# Designing a minibinder against tRNA pseudouridine synthase B

The target is tRNA pseudouridine synthase B from the Parcubacteria group, an enzyme that converts uridine in tRNA to pseudouridine. Its site spans helices, strands and loops, mixing hydrophobic and charged side chains. All structures and binding outcomes here are computed predictions, not assay results.

Target sequence, possibly a single domain: MDNISQAGFLLIDKAQGWTSFDVIAKLRNITNIKKIGHAGTLDPIATGLLIVAIGREATKQIDQYMKMDKEYLVKGKFGETSASYDTEEKVVKNKVEPINEKEFQKTITKYLGETDQTPPMFSAKKIDGKRLYELARQGKEVERQSVKIKITKLELLSFDYPWFELKVSCSSGTYVRSLTHDLGQDLQQGAVMYELRRTKIGDYNIEQAHRIEEITKANWQKKIAPSRLLLRNGAT

Starting binder, 70 residues: MIVLVAQNPDPVAFILEDEDENKYFAYINDPDGSTLLELTKEEFEESKKLTAEEIRKKFRKRRVFGEDEE

A model of the two together, with the target as the first chain:
């Protein structure tokens, strides 16, 4: 049980292929603490910042971090669509004429600020290899309610048609897959998200994070993110 | 055969039944990842009438801590 010296947050740079629970399971084994949770799921395809709460007191604060603004790096591809808006579902190629960077940049500016966003369809790959998409097509109601989001920064980092890379700063609850999809639809191209990396949660930055392989039984306590109490004591 | 059972067909969260294997699931589609949870029959029956947001709240602990934690 407790103690105060074991409570805290680890900032993990989750590698591709790992589930968020794979990280938690590993950390439970390293720390011998069962009460461990994360502050926002990252699927295996995604990489980047996963904030992990360790211990009873830290886990009470998880919701605060889940509600913070986020920053992402995104790699997308024009000329394609998928039901999940990413590569977890079948990618369908479209026959479209290439667009130029100026057209893309103009479209990007339309998404800055408050906007409405429709969440993506689910991925069937997670259900014993069965495809929910086929079942949903047979009789589902297809309408999805839009949610309000806020995009505070949307920067084009690279453009090499059909590939593009974006940096996105946005409110919690933003589906970057939907942003990618919507950009593709506005440009009459289609677009699919191929890579996603979460680089910030609130003021926490990926540069402060550790790869899971760097965390050991001997060092994990030293890697707990500083608190005011710990920083005050450790700095003096 | 897996059947969509949710009363609210919101793609963010919903309830599924595998009629062939008598298994029940909640699928929760969070912004950066999704979670598939196997439900007990009791959890399934309680959840059939819930909205997507209520399902997301109901299973928050399992989404955050995993199957091994409360």
């Amino acid at each position: 049980m407790d103690n105060i010296s074991q409570a805290g947050f680890l900032l993990i740079d989750k590698a591709q292929g790992w589930t968020s629970f794979d990280v938690i399971a590993k950390l439970r084994n390293i720390t011998n603490i069962k009460k461990i949770g994360h502050a926002g799921t990252l699927d295996p395809i995604a990489t980047g910042l996963l904030i992990v709460a360790i211990g009873r007191e830290a886990t009470k604060q998880i919701d605060q971090y889940m509600k913070m603004d986020k920053e992402y790096l995104v790699k997308g591809k024009f000329g394609e669509t998928s039901a999940s808006y990413d590569t977890e579902e079948k990618v369908v190629k479209n026959k479209v004429e290439p667009i130029n960077e100026k057209e893309f940049q103009k479209t990007i500016t339309k998404y800055l600020g408050e906007t409405d966003q429709t969440p993506p369809m689910f991925s069937a790959k997670k259900i014993d290899g069965k495809r929910l998409y086929e079942l949903a097509r047979q009789g589902k109601e297809v309408e999805r309610q839009s949610v309000k989001i806020k995009i505070t920064k949307l920067e084009l980092l690279s453009f090499d048609y059909p590939w593009f890379e974006l940096k996105v700063s946005c409110s919690s609850g933003t589906y970057v897959r939907s942003l990618t999809h919507d950009l593709g639809q506005d440009l009459q191209q289609g677009a699919v998200m191929y890579e996603l990396r979460r680089t910030k949660i609130g003021d926490y930055n990926i540069e402060q994070a550790h790869r899971i392989e760097e965390i050991t039984k001997a060092n994990w306590q030293k890697k707990i993110a500083p608190s005011r109490l710990l920083l005050r004591n450790g700095a003096t | 055969m897996i059947v969509l059972v949710a009363q609210n067909p919101d793609p963010v969260a919903f309830i599924l039944e595998d009629e062939d294997e008598n298994k029940y699931f909640a699928y929760i589609n969070d912004p950066d990842g999704s979670t598939l949870l196997e439900l007990t029959k009791e959890e399934f029956e309680e959840s059939k009438k819930l909205t997507a947001e209520e399902i997301r709240k109901k299973f928050r602990k399992r989404r955050v801590f995993g199957e091994d934690e409360e």

Each design makes three replacements in the working design, the best so far, and is compared with it. They are kept only if predicted binding improves. Residues belong to the binder unless identified as the target's.

## 1. Positions 11, 33 and 62

Do Pro11 to Arg, Gly33 to Ala and Arg62 to Asn disrupt association with the target? Yes, predicted association weakens.

Loop residue Pro11 rests against target Met121 and Arg144, whereas arginine finds no lasting partner, perhaps repelled by the target arginine. Ala33 gains packing on target Thr41, Leu42 and Asp43, and Asn62 gives up a marginal contact. The binder also shifts, drawing Asp32 off target Leu196.

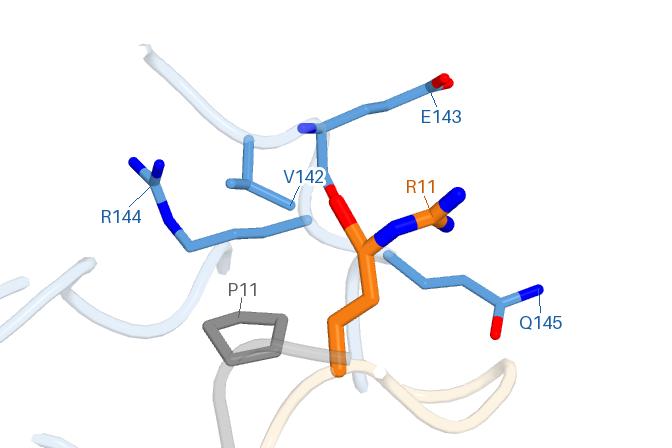
Pro11 to Arg near target Glu143 and Arg144, with the old binder overlaid on the new pose, the old side chain gray, the new one orange and target residues blue. In every panel, a dashed line is a polar contact in that particular model; the text follows the consensus of the predictions, so the two can differ.

## 2. Positions 9, 62 and 66

What is the verdict on Pro9 to Arg, Arg62 to Val and Gly66 to Leu? Strongly detrimental to predicted binding.

The binder can no longer be placed reliably. The original residues at most graze the target, so their contacts do not explain this. Losing a loop proline and glycine may alter the binder's own shape.

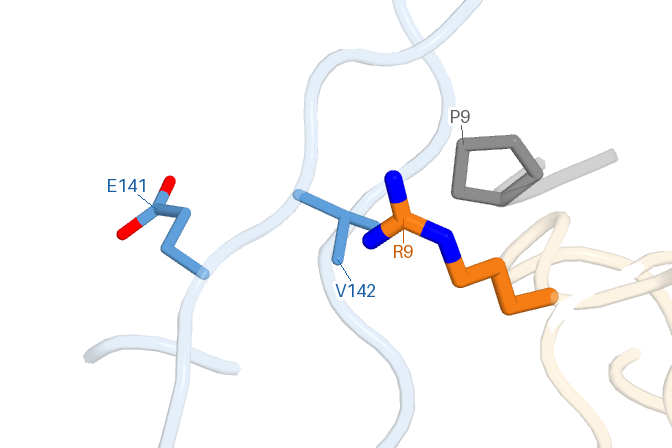
Pro9 to Arg, with target Glu141 and Val142.

## 3. Positions 31, 35 and 69

If we introduce Pro31 to Asp, Thr35 to Leu and Glu69 to Asp, does binding go down? Yes, it is predicted to drop sharply.

No dependable pose emerges. Of the three, only Pro31 has substantial contacts, lying against target Gly173 and Tyr175. A charged aspartate may suit that surface poorly and loosen the turn between the third and fourth strands.

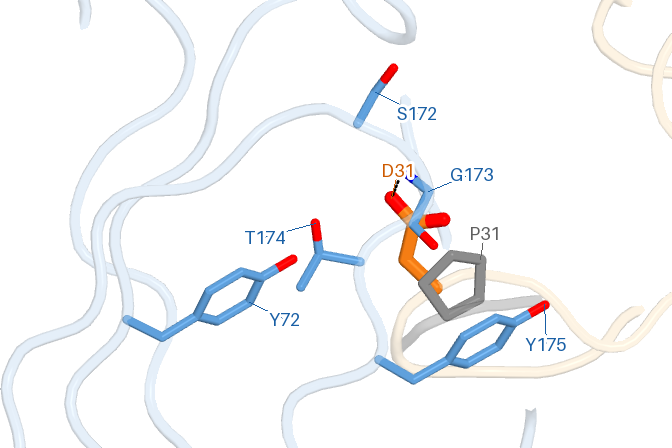
Pro31 to Asp, with target Tyr72, Gly173 and Tyr175.

## 4. Positions 9, 31 and 32

Up, down or flat: where do Pro9 to Ala, Pro31 to Thr and Asp32 to Trp take binding? Far down, in the prediction.

Again the pose is uncertain. Pro9 has no regular partner, but Asp32 packs on target Leu42, Tyr72 and Leu196, hydrogen-bonds to that tyrosine and forms a salt bridge with target Arg198. Bulky, neutral tryptophan cannot supply that charge, and the neighboring proline is lost too.

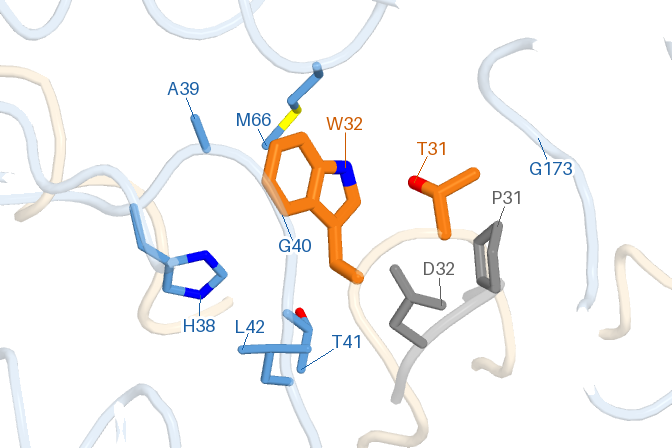
Asp32 to Trp and Pro31 to Thr, overlaid on the earlier pose near target Thr41, Leu42 and Gly173.

## 5. Positions 16, 32 and 65

Do Leu16 to Gly, Asp32 to Arg and Phe65 to Lys disrupt association? Yes, severely, according to the prediction.

The binder finds no convincing placement. Glycine removes the side chain that meets target Ile127 and Leu132. Arginine reverses the charge facing target Arg198, and lysine replaces a ring lying on target Ile36, Thr59 and Ile62. Any of these could be costly.

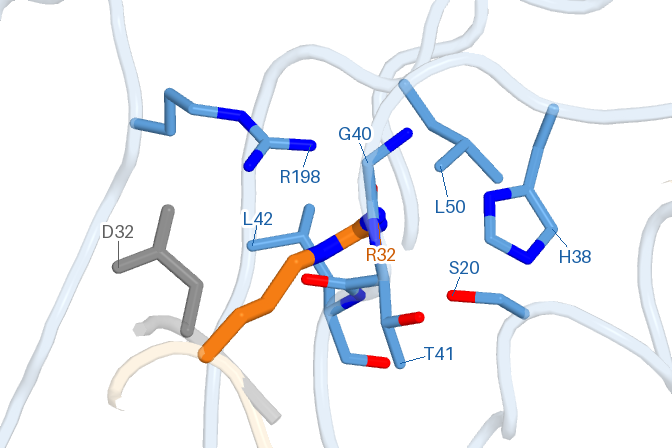
Asp32 to Arg, overlaid on the earlier pose near target Leu42 and Arg198.

## 6. Positions 30, 60 and 69

What is the verdict on Asp30 to Asn, Arg60 to Lys and Glu69 to Leu? Predicted to be highly detrimental.

Asn30 only brushes the target, as aspartate does, Lys60 preserves the salt bridge to target Asp63, and Leu69 loses faint contacts. The binder moves, separating Pro11 from target Met121 and Asp32 from target Leu196, but these changes hardly explain so large a decline.

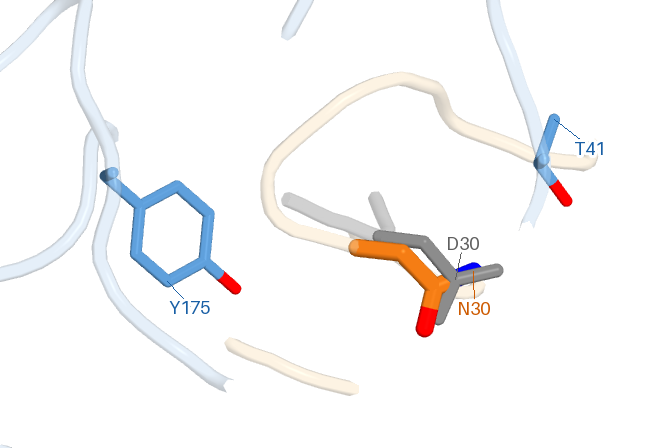
Asp30 to Asn, with target Thr41 and Tyr175.

## 7. Positions 30, 34 and 60

If we introduce Asp30 to Glu, Ser34 to Glu and Arg60 to Phe, does binding go down? No, predicted binding holds about steady.

The longer Glu30 reaches target Thr41 with a hydrogen bond. On the second helix, Phe60 trades a salt bridge for packing on target Ile62, Asp63 and Met66. Glu34 bonds to target Ser123 but brings negative charge near target Asp43. Gains and costs may cancel, and none of the three is kept.

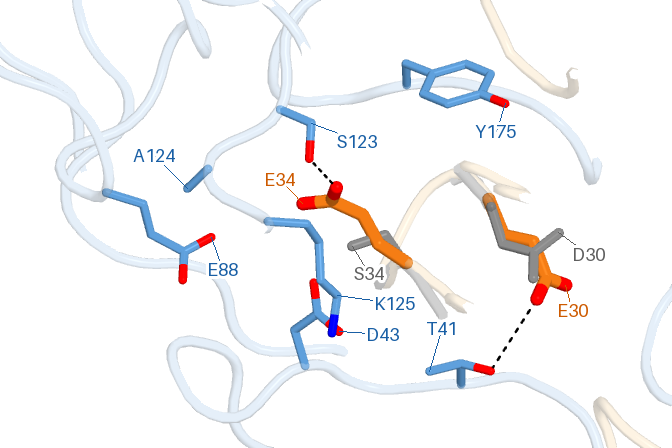
Ser34 to Glu and Asp30 to Glu, with target Thr41, Asp43, Ser123 and Lys125.

## 8. Positions 9, 29 and 65

Is binding up, down or flat with Pro9 to Ile, Asn29 to Glu and Phe65 to Val? The prediction is down.

Ile9 gains packing on target Phe122, Val142 and Arg144. Glu29 forms a salt bridge with target Arg177 but loses the backbone bond to target Tyr175. As the pose shifts, the smaller Val65 meets target Phe21 and Ile24 and leaves target Thr59 and Ile62. The new contacts apparently fail to replace the old.

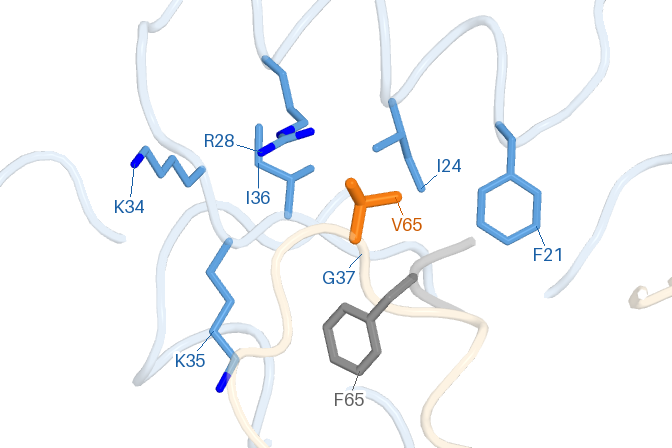
Phe65 to Val, with target Phe21, Ile24, Arg28 and Ile36.

## 9. Positions 8, 30 and 63

Do Asn8 to Asp, Asp30 to Glu and Arg63 to Phe disrupt association? No, predicted association is promoted, and this becomes the working design.

Glu30, on the third strand, again hydrogen-bonds to target Thr41, which aspartate only skims. Asp8 has no consistent partner, and Phe63 retains the backbone bond to target His38. A shift brings Ile2 and Leu4 onto target Val142. The added bond plausibly helps, but its share cannot be separated out.

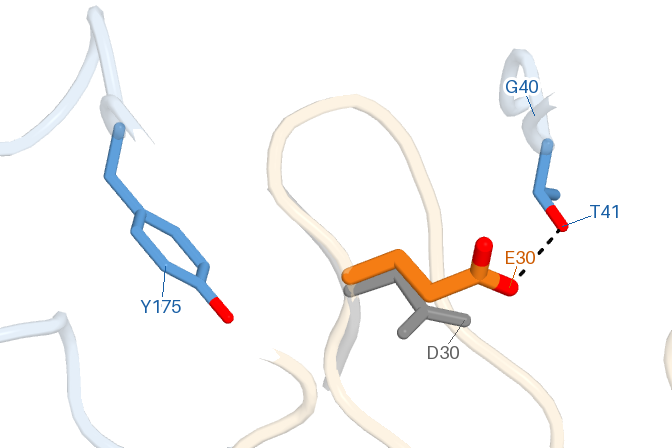
Asp30 to Glu, with target Gly40, Thr41 and Tyr175.

## 10. Positions 9, 12 and 34

What is the verdict on Pro9 to Lys, Val12 to Arg and Ser34 to Glu? Roughly neutral for predicted binding, so the working design stands.

In an altered pose, Lys9 exchanges packing on target Val147 and Gly173 for a salt bridge to target Glu143. Arg12 extends valine's contact with target Pro119 to target Val147 and Tyr175. Glu34 pairs with target Arg177 but sits near target Asp43 and Glu88, where repulsion may offset the gains.

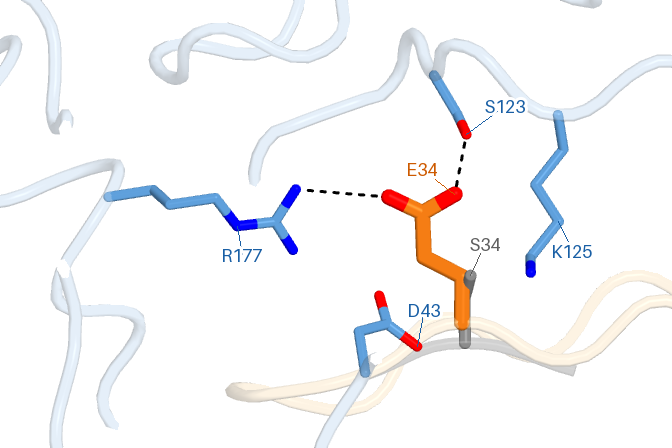
Ser34 to Glu, with target Asp43, Ser123, Lys125 and Arg177.

## 11. Positions 2, 62 and 70

If we introduce Ile2 to Trp, Arg62 to Met and Glu70 to Tyr, does binding go down? Yes, it is expected to drop.

On the first strand, Ile2 contacts target Phe122 and Val142. The larger tryptophan settles on target Leu135 and Ala136 instead, while Leu4 loses target Arg144 and Leu16 loses target Phe122. Met62 and Tyr70 add hydrophobic surface without engaging the target, so they probably offer little compensation.

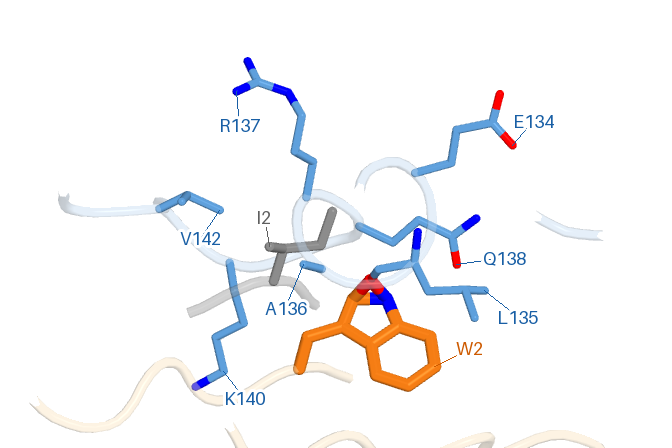
Ile2 to Trp, with target Leu135, Ala136 and Val142.

## 12. Positions 20, 30 and 60

Up, down or flat: how do Asp20 to Glu, Glu30 to Asp and Arg60 to Tyr affect binding? Down, as modelled.

Glu20 gains a loop salt bridge to target Lys130, but shortening residue 30 removes the bond to target Thr41. Tyr60 touches and hydrogen-bonds to target Asp63, giving up arginine's salt bridge and its bond to the backbone of target Thr59. Either loss could contribute.

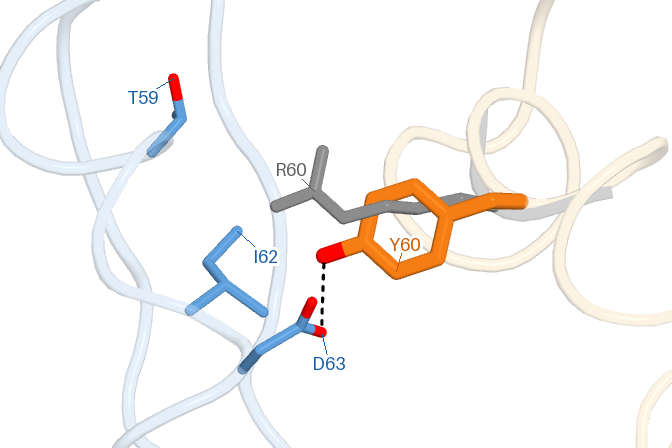
Arg60 to Tyr, with target Thr59, Ile62 and Asp63.

## 13. Positions 9, 12 and 60

Do Pro9 to Lys, Val12 to Arg and Arg60 to Phe disrupt association? No, association is predicted to strengthen, and all three enter the working design.

Lys9 pairs with target Glu143 and makes a backbone bond to target Gln145, while Arg12 stretches across target Pro119, Val147 and Tyr175. Phe60 replaces polar bonds with packing that includes the hydrophobic target residues Ile62 and Met66. Design 10 shares the first two replacements, so the difference presumably comes from adding Phe60, retaining Ser34, or both.

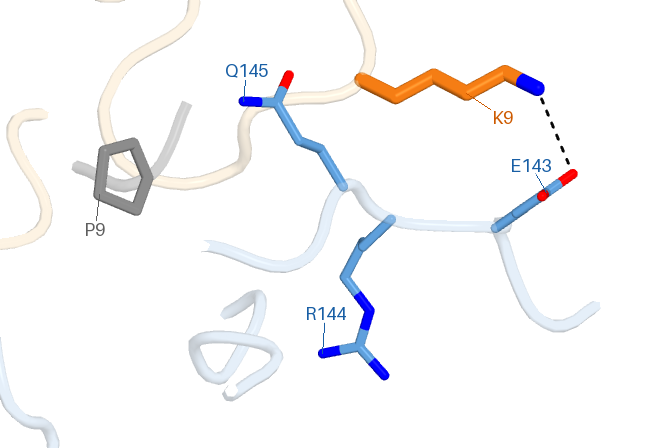
Pro9 to Lys near target Glu143, Arg144 and Gln145, with the old binder overlaid on the new pose.

## 14. Positions 2, 32 and 65

What is the verdict on Ile2 to Met, Asp32 to Lys and Phe65 to Leu? Very detrimental to computed binding.

Met2 broadens the contact around target Leu135. Lys32 retains aspartate's packing but loses both the bond to target Tyr72 and the salt bridge to target Arg198, suggesting that filling this space is not enough. Of phenylalanine's five packing partners, Leu65 keeps only target Thr59.

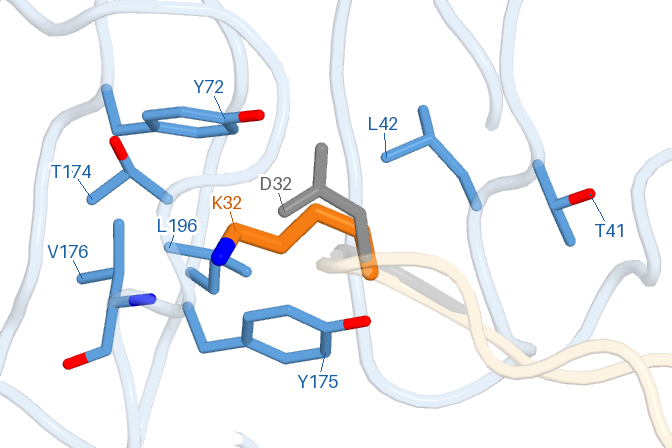
Asp32 to Lys, with target Leu42, Tyr72, Val176 and Leu196.

## 15. Positions 25, 27 and 34

If we introduce Phe25 to Glu, Tyr27 to Ile and Ser34 to Tyr, does binding go down? Yes, predicted binding drops.

Glu25 swaps packing on target Ile127 for a salt bridge to target Arg131. Ile27 still touches target Phe122 but loses tyrosine's hydrogen bonds to target Ser123 and its contacts with target Lys125 and Leu132. Tyr34 picks up target Phe122 and Lys126, apparently too little to make up for the third strand's lost rings.

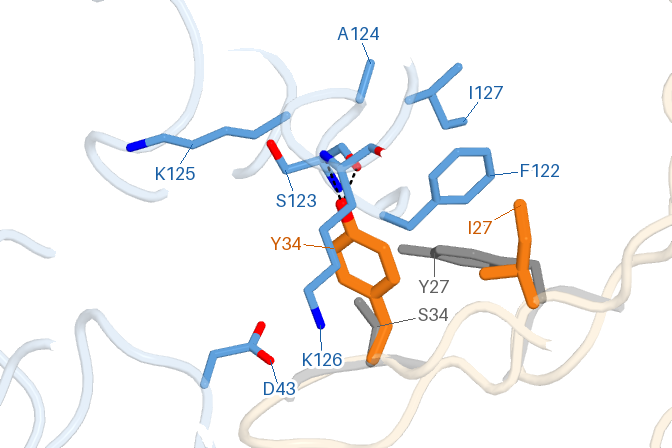
Ser34 to Tyr and Tyr27 to Ile, with target Phe122, Ser123, Lys125 and Lys126.

## 16. Positions 11, 16 and 67

Is binding up, down or flat with Pro11 to Ile, Leu16 to Phe and Glu67 to Ala? It is predicted to go far down.

Pro11 nestles against target Pro119, Met121 and Arg144, while isoleucine merely grazes target Met66, suggesting a displaced loop. Phe16 keeps target Leu132 and adds target Leu135. Ala67 cannot form glutamate's salt bridge to target Lys34.

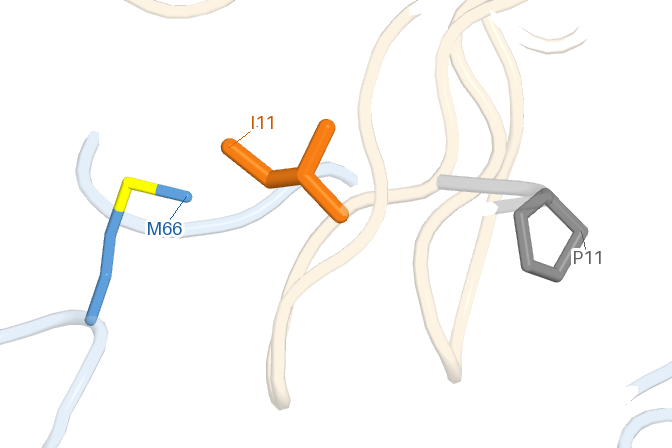
Pro11 to Ile near target Met66, with the old binder overlaid on the new pose.

## 17. Positions 25, 31 and 66

Do Phe25 to Tyr, Pro31 to Arg and Gly66 to Ala disrupt association? Yes, predicted association is greatly disrupted.

Tyr25 preserves the contact with target Ile127, and Ala66 packs on target Phe21, which glycine scarcely reaches. Arg31 keeps target Tyr175 but leaves target Gly173 and brings positive charge near target Lys70. Repulsion or a looser turn may matter, although losing glycine's backbone freedom could too.

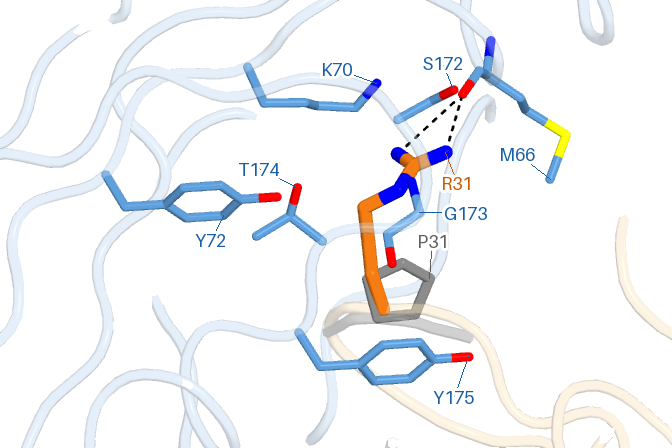
Pro31 to Arg, with target Met66, Lys70, Gly173 and Tyr175.

## What this target wants from a binder

Design 13 is the best overall, with a confidently modelled interface and far better predicted binding than the start. It carries Asn8 to Asp, Pro9 to Lys, Val12 to Arg, Asp30 to Glu, Arg60 to Phe and Arg63 to Phe.

Final sequence: MIVLVAQDKDPRAFILEDEDENKYFAYINEPDGSTLLELTKEEFEESKKLTAEEIRKKFFKRFVFGEDEE

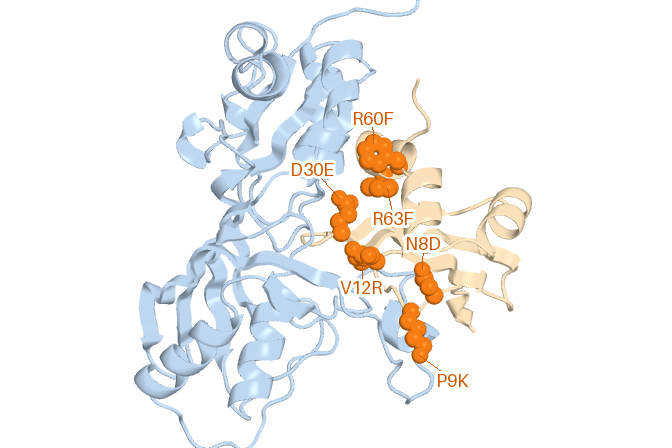
The final complex, with the target pale blue, the binder pale orange and side chains that differ from the start as orange spheres.

Because replacements come in groups, these preferences are inferences. In the central turn, the predictions favor Pro31 against target Tyr175 and a small acid at 32 for target Tyr72 and Arg198. Beside them, they favor glutamate at 30, long enough to reach target Thr41, and serine at 34, uncharged next to target Asp43.

They also favor aromatic rings at 60 and 65, both phenylalanine, around target Ile62, and at 25 and 27, where Phe25 covers target Ile127 and Tyr27 bonds to target Ser123. In the first loop, they favor lysine at 9 for target Glu143, proline at 11 and the long reach of arginine at 12.

The predictions argue against positive charge or bulk at 32, replacing Pro11, Pro31 or Gly66, and shrinking Phe65. An extra salt bridge is no guarantee of better predicted binding when it comes at the cost of established packing or hydrogen bonds.